Designing a nanobody against a bS18 acetyltransferase

The target is the [ribosomal protein bS18]-alanine N-acetyltransferase from Rhodobacterales, or possibly one domain of it. The binder is a nanobody of 113 residues.

Target sequence: MKPEKLANIHAAAFPKGRSWSTAEFRKMQDNPYTYLTTEEHGFAIWRSIANEAELLTIAVHPSQQNRGFGNSLMQNWMAQAAETANTAFLEVATNNASACKLYEKFGFLTVSLRKNYYAIEKGFIHAKLMRARLPFTHIQRAQ

Starting nanobody: DVQLVESGGGLVQPGGSLRLSCAASESIDFFRFLAWYRQGPGEQRELVAVINSSGRAKYADSVKGRFTISRDNAKNMVYLLMSNLRPEDTAVYYCNRFDGEPWGQGTQVTVSS

Co-folded model of the target and the binder:
Amino acid sequence: MKPEKLANIHAAAFPKGRSWSTAEFRKMQDNPYTYLTTEEHGFAIWRSIANEAELLTIAVHPSQQNRGFGNSLMQNWMAQAAETANTAFLEVATNNASACKLYEKFGFLTVSLRKNYYAIEKGFIHAKLMRARLPFTHIQRAQ
Amino acid sequence: DVQLVESGGGLVQPGGSLRLSCAASESIDFFRFLAWYRQGPGEQRELVAVINSSGRAKYADSVKGRFTISRDNAKNMVYLLMSNLRPEDTAVYYCNRFDGEPWGQGTQVTVSS
């Protein structure tokens, strides 16, 4: 999938937030430790080194949301990351309830809060740093 | 947003040791990866060492056993201890959030007899 298509999907998926430019996606794809996982109308960009992985962004085109592509992307990128890492991280806006629920379904737990991290039209929103063990098991641990 | 400032470079003889320091303007607790890179004359920038959030490190083969990366989250510092230096270690050394923008000015290390 080319950087232009990634940027188009990302912009469509995040209309009220900062969307990543074509140039930003090109720079990430040139990084030797950055990986792209794709589904029909969505993608995940993640990186891995030193036994840890980090999800940088995940997007499904709005016209194709709620068809299981988000779940499939999570399963696939985390399975690929588990080949080289035992822990995964991500950051998510605290007001993005659907993304938070998706990540929790895949074993992500909040490990810290970063205040006023995401810029919005009238100020900032907090970010959660979340962590999951790899490989992901289908049985979520009660904590 | 975060400024990473490298220091501690200099001229050193082959077989010598040097410790590079990297000061962060903000807490490094949120950085999952912190790394040292180097760029020799006419070369591309290359990864030298990376340290993860739990303190586990990975090294380029050319420096393995001679260099040690460490992080001190309480002081917002990253270090590179270089031992048994060789002329091919001559480069500008950069501290970074693991291939993120922006890059600092770096610190020059010169290994010369």

Numbering runs sequentially along each chain, not by an antibody scheme. The site on the target includes the strand residues Arg47, Ile49, Glu52, Glu54, Phe89, Ser112, Arg114 and Leu129, the loop residues Asn31, Tyr33, Ala50 and Asn51, and Lys27 in a helix. All structures and binding effects here are a prediction model's presumably sensible guesses, not measurements.

Each step makes a substitution in the nanobody and is compared with the reference, the best design up to that point.

What happens with Phe30Asn, in the CDR1 loop? The variant ranks worse. Phe30 lies against the target's Ser112, Leu113 and Arg114, and with asparagine the model cannot place the nanobody reliably. A small polar amide probably cannot replace the broad surface of the ring.

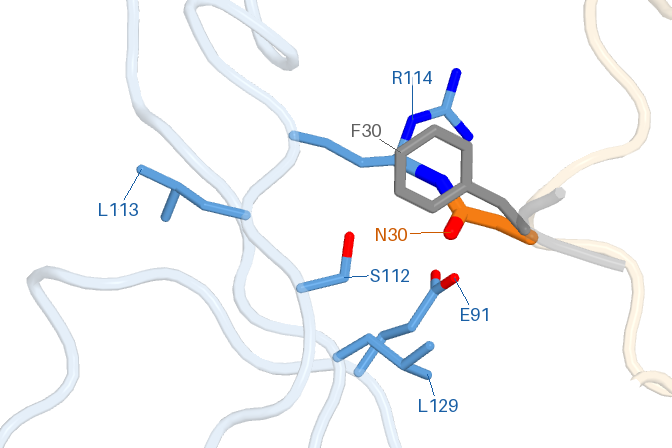
Phe30Asn near the target's Ser112, Leu113 and Arg114, with the old side chain gray, the new one orange and target residues blue. The close-ups each come from a single predicted structure, whose polar contacts are dashed; the text goes by what most predictions agree on, which may be fewer bonds.

How does Val50Trp, in CDR2, fare? It is predicted to destabilize the complex. Val50 rests on the target's Ile49, a pairing of compact hydrophobic groups, while the tryptophan variant has no dependable docking. The large indole may simply not fit.

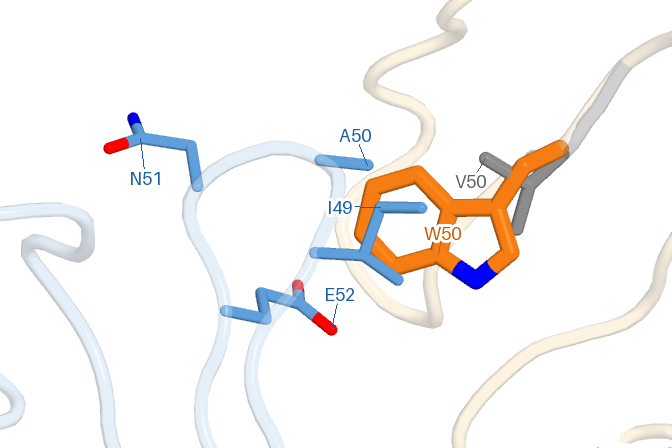
Val50Trp laid onto the earlier pose, with the target's Ile49, Ala50, Asn51 and Glu52.

And Val50Met, with a slimmer, flexible side chain? Computed binding goes down. Again the contact with the target's Ile49 gives way to an uncertain pose. Both replacements are hydrophobic and longer than valine, which suggests that size matters here.

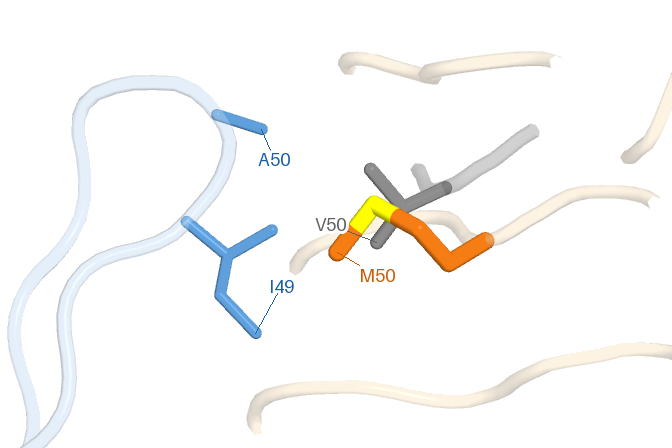
Val50Met beside the target's Ile49 and Ala50.

What does Ser53Pro do in CDR2? It is predicted to diminish binding. Ser53 forms a hydrogen bond with the target's Glu52, and the proline variant finds no convincing position. Proline has neither a hydroxyl nor a backbone NH to donate, and it restricts the loop's shape; either could be the cause.

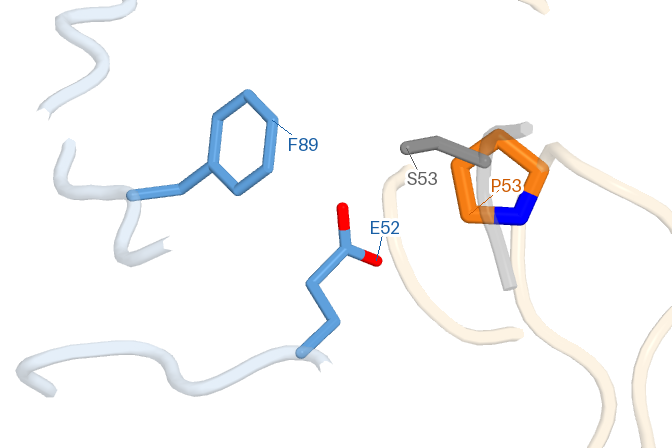
Ser53Pro with the target's Glu52 and Phe89.

What about Arg32Gln, in CDR1? Predicted binding is essentially unchanged, and the reference stays. Arg32 forms salt bridges with the target's Glu54 and Glu91 and leans on Phe89 and Leu129, but it also sits near the target's positive Arg47. Glutamine sheds both the bridges and the repulsion while keeping the Phe89 and Leu129 contacts, and the nanobody's Phe30 picks up the target's Glu91. The gains and losses seem to cancel.

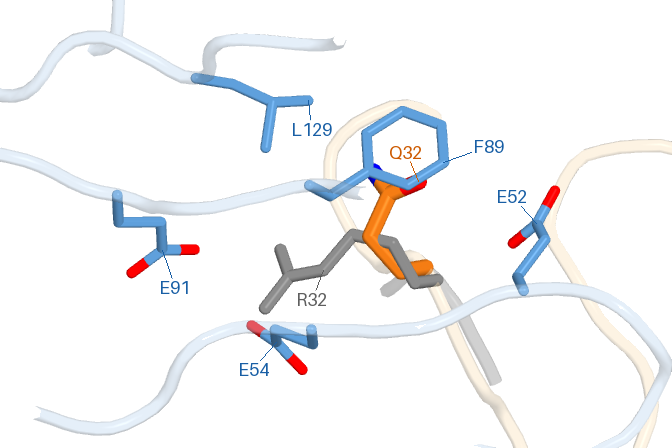
Arg32Gln among the target's Glu54, Phe89, Glu91 and Leu129.

How does the complex respond to Phe33Tyr, also in CDR1? The design ranks worse. The nanobody's Phe33 presses on the target's Ile49 and Glu52, and adding just a hydroxyl leaves the docking in doubt. Perhaps the extra oxygen has no room, or is buried without a partner.

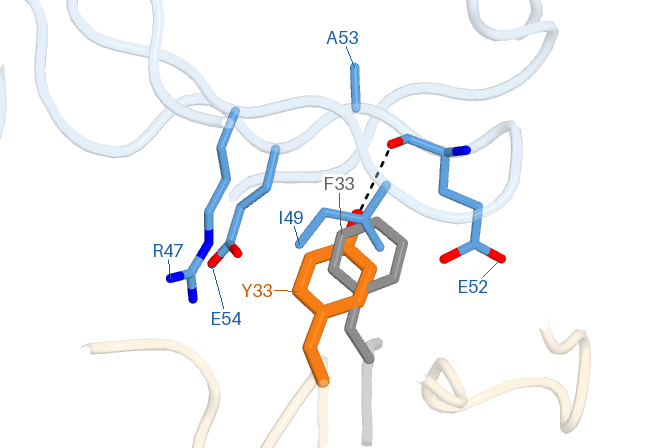
Phe33Tyr near the target's Arg47, Ile49 and Glu52.

What follows from Arg97Phe, in CDR3? Predicted binding is reduced. Arg97 only grazes the target's Arg47, yet the phenylalanine variant cannot be placed with confidence. The contacts do not explain this result.

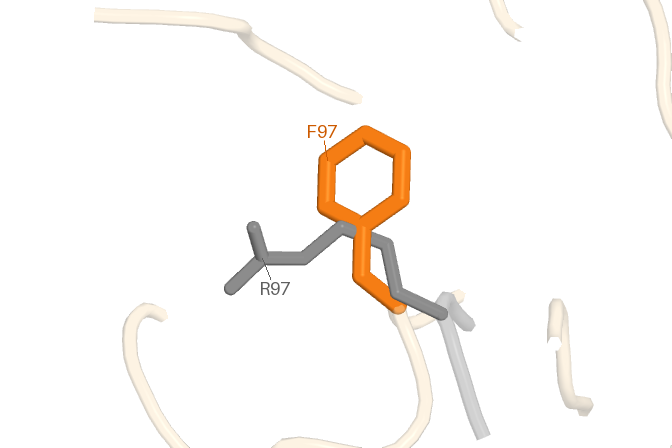
Arg97Phe, with no target residue near enough to be drawn.

How does Asn52Leu, in CDR2, turn out? It is predicted to destabilize the complex. Asn52 hydrogen-bonds to the backbone of the target's Ala50 and nestles against Ala50 and Glu52. Leucine is similar in size but cannot make that bond, a likely reason why no reliable pose emerges.

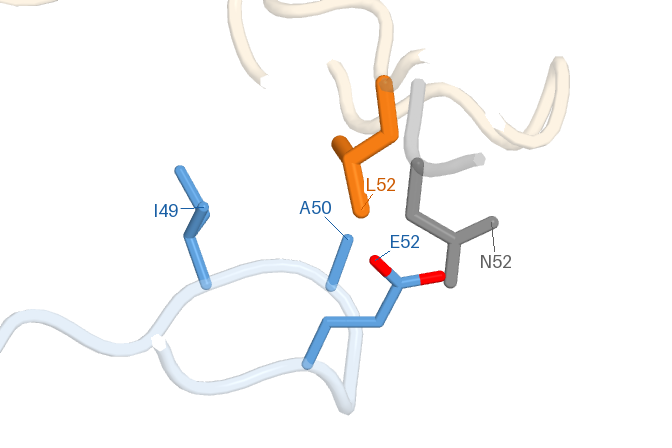
Asn52Leu beside the target's Ile49, Ala50 and Glu52.

What is the effect of Lys58Val, further along CDR2? It is predicted to boost binding, and the variant becomes the reference. Lys58 touches the target's Ile49; valine keeps that contact and adds the target's Tyr33. A short nonpolar side chain plausibly suits these neighbors better than a flexible, charged one.

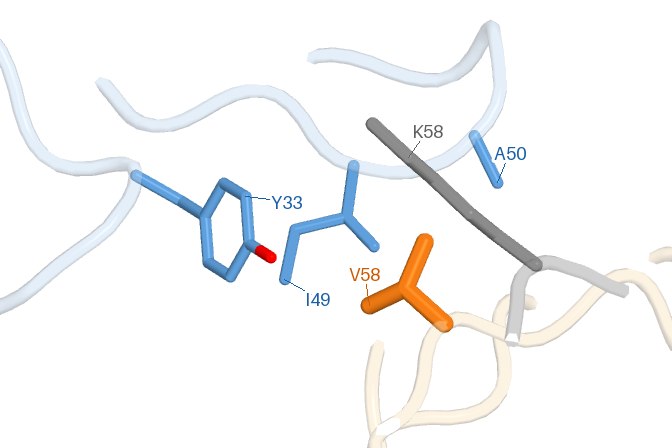
Lys58Val with the target's Tyr33, Ile49 and Ala50.

With Val58 in place, what does Phe30Leu do? Computed binding goes down. Phe30 here lies on the target's Ser112 and Arg114, and the leucine variant has no trustworthy pose. Since both a polar and an aliphatic replacement fall short, the flat aromatic ring itself appears to matter.

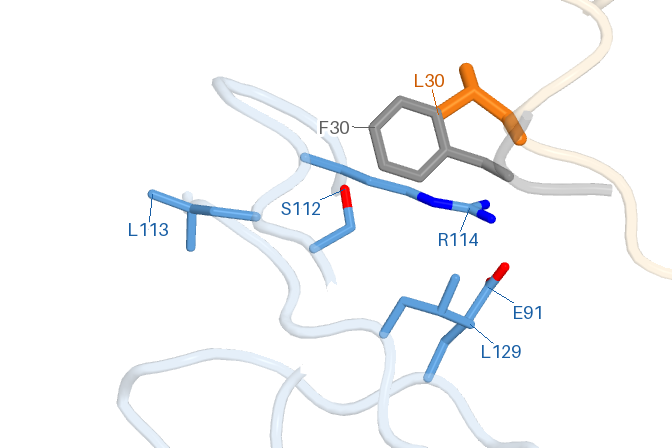
Phe30Leu near the target's Ser112, Leu113 and Arg114.

What comes of Glu101Gln, in CDR3? It ranks about the same and is not kept. Glu101 has a salt bridge with the target's Lys27 in the starting design but only brushes it in this reference, and glutamine makes no lasting contact. So marginal a charge pair evidently contributes little.

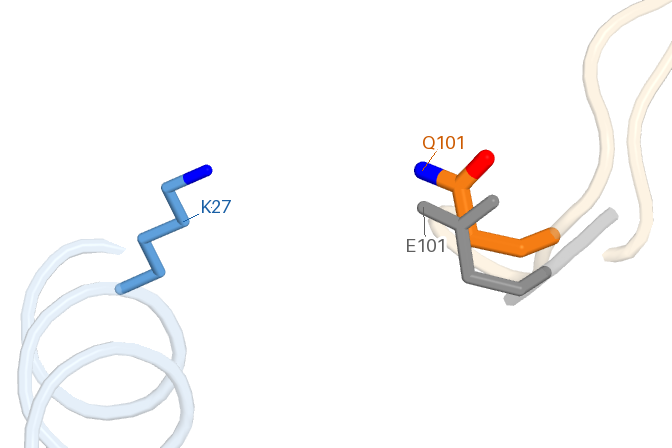
Glu101Gln and the target's Lys27.

How does Phe33Tyr fare in the Val58 background? It ranks far worse. The nanobody's Phe33 now contacts the target's Arg47 as well as Ile49 and Glu52, and tyrosine again leaves the pose unresolved. The repeat supports the idea that this spot cannot accommodate the hydroxyl.

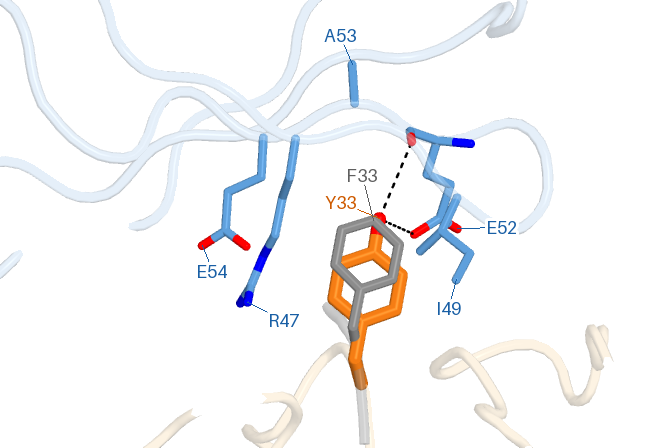
Phe33Tyr among the target's Arg47, Ile49, Glu52 and Glu54.

What happens with Phe31Glu, in CDR1? Predicted binding is improved, and the substitution joins Val58 in the reference. Phe31 hardly reaches the target's Arg114, whereas glutamate rests on Leu129 and engages Arg131 through a salt bridge and a backbone hydrogen bond.

The surrounding contacts change too. The nanobody's Asp1 and Asp29 gain salt bridges to the target's Arg114, and Arg32 gains one to Glu91. Meanwhile Phe30 loses its packing on the target's Arg114, Arg32 on Glu54, and Phe33 on Arg47. An acid seems a better match for this arginine-bearing patch than an underused ring.

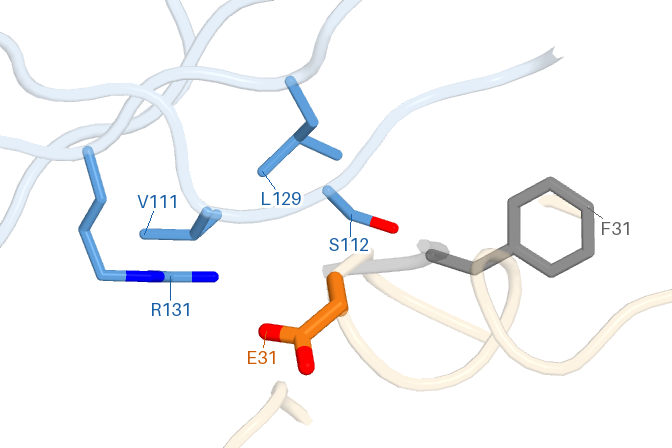
Phe31Glu, with the old binder laid onto the new pose, near the target's Leu129 and Arg131.

What does Asn52Leu do to this reference? Computed binding drops sharply. Asn52 still holds the backbone of the target's Ala50 and touches Glu52, and leucine once more leaves no credible docking. The polar amide looks important in both backgrounds.

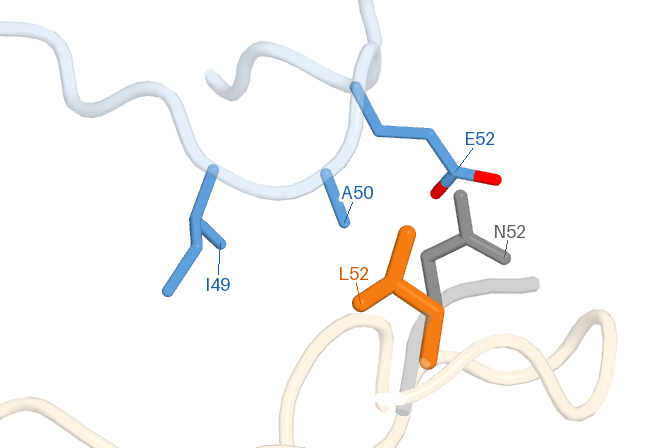
Asn52Leu next to the target's Ile49, Ala50 and Glu52.

And Phe33Thr? It is predicted to destabilize the complex greatly. The phenyl ring covers the target's Ile49, Glu52 and Phe89, while threonine offers only a hydrogen bond to Glu52. The nanobody shifts: Asp1 and Asp29 leave the target's Arg114, Phe30 and Glu31 take it up, Glu31 leaves Leu129, and Arg32 settles against Glu54. The new bond apparently cannot repay the lost packing. Together with tyrosine, this points to a need for a plain nonpolar ring.

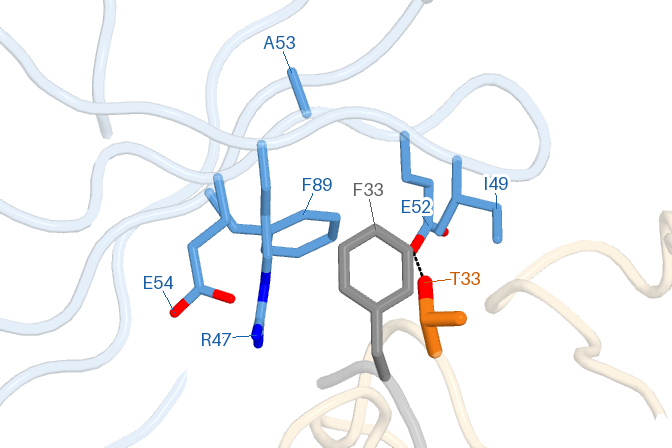
Phe33Thr with the target's Ile49, Glu52 and Phe89.

How does Glu31Ile compare? Predicted binding is reduced. Glutamate's contacts with the target's Leu129 and Arg131 vanish, and isoleucine finds no steady partner. The pose moves, breaking the salt bridges of Asp1 and Asp29 with the target's Arg114 and of Arg32 with Glu91. Phe30 comes to rest on the target's Ser112 and Arg114, and Arg32 on Glu54. Glutamate outranks both hydrophobic residues seen here, so its charge is probably what helps.

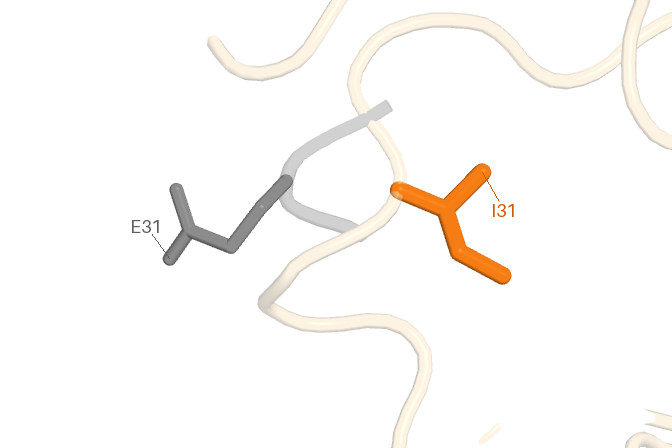
Glu31Ile, with the old binder laid onto the new pose and no target residue close enough to draw.

What does Arg32Ile bring? It is predicted to stabilize the complex and becomes the reference. Arg32 bridges to the target's Glu54 and Glu91 and lies on Phe89 and Leu129, but here it is also close to the like-charged Arg114. Isoleucine keeps just the Phe89 and Leu129 contacts. The nanobody repositions, so that Phe30 lies on the target's Arg114 and Glu31 forms a salt bridge with it, while Glu31 leaves Leu129 and the Asp1 and Asp29 bridges break.

Glutamine also removed the charge and made no difference, so the gain may come from a nonpolar side chain meeting nonpolar partners. That comparison is tentative, because the two were tried in different backgrounds.

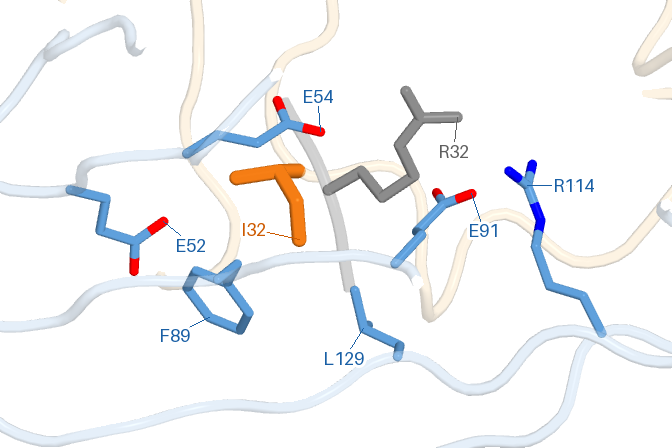
Arg32Ile among the target's Phe89, Arg114 and Leu129.

The best design overall carries Phe31Glu + Arg32Ile + Lys58Val. It ranks far better than the start, although the model is only moderately confident of its interface.

Final nanobody: DVQLVESGGGLVQPGGSLRLSCAASESIDFEIFLAWYRQGPGEQRELVAVINSSGRAVYADSVKGRFTISRDNAKNMVYLLMSNLRPEDTAVYYCNRFDGEPWGQGTQVTVSS

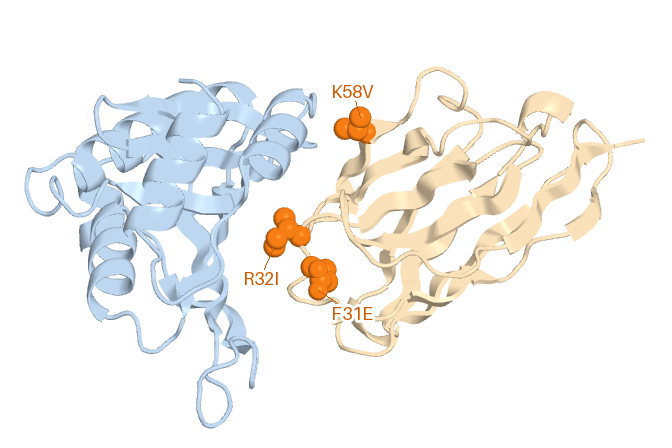
The whole final complex, with the target pale blue, the nanobody pale orange and the side chains that differ from the start as orange spheres.

What, then, does this target want? The predictions favor a hydrophobic center around its Ile49, met by the nanobody's Phe33 and a compact Val50. Phe98 in CDR3 also lies there, against the target's Tyr33, Arg47 and Ile49, though it was never varied. Valine is preferred to lysine at position 58, which in the final pose touches the target's Ala50. Beside this center, the predictions favor hydrogen-bond donors: Asn52 for the backbone of the target's Ala50, and Ser53 for its Glu52.

Along CDR1, they favor an aromatic ring at position 30 against the target's Ser112 and Arg114, an acid at 31 within reach of Arg114 or Arg131, and a nonpolar side chain at 32 against Phe89 and Leu129. The charge at nanobody position 101 seems dispensable.

They weigh against replacing the phenylalanines at 30 and 33, even with leucine and tyrosine respectively, and against longer side chains at 50, hydrophobic ones at 31, leucine at 52, proline at 53 and phenylalanine at 97. Salt bridges alone are a poor guide: the design with the best predicted binding gives up those of Arg32 while keeping that position's hydrophobic contacts.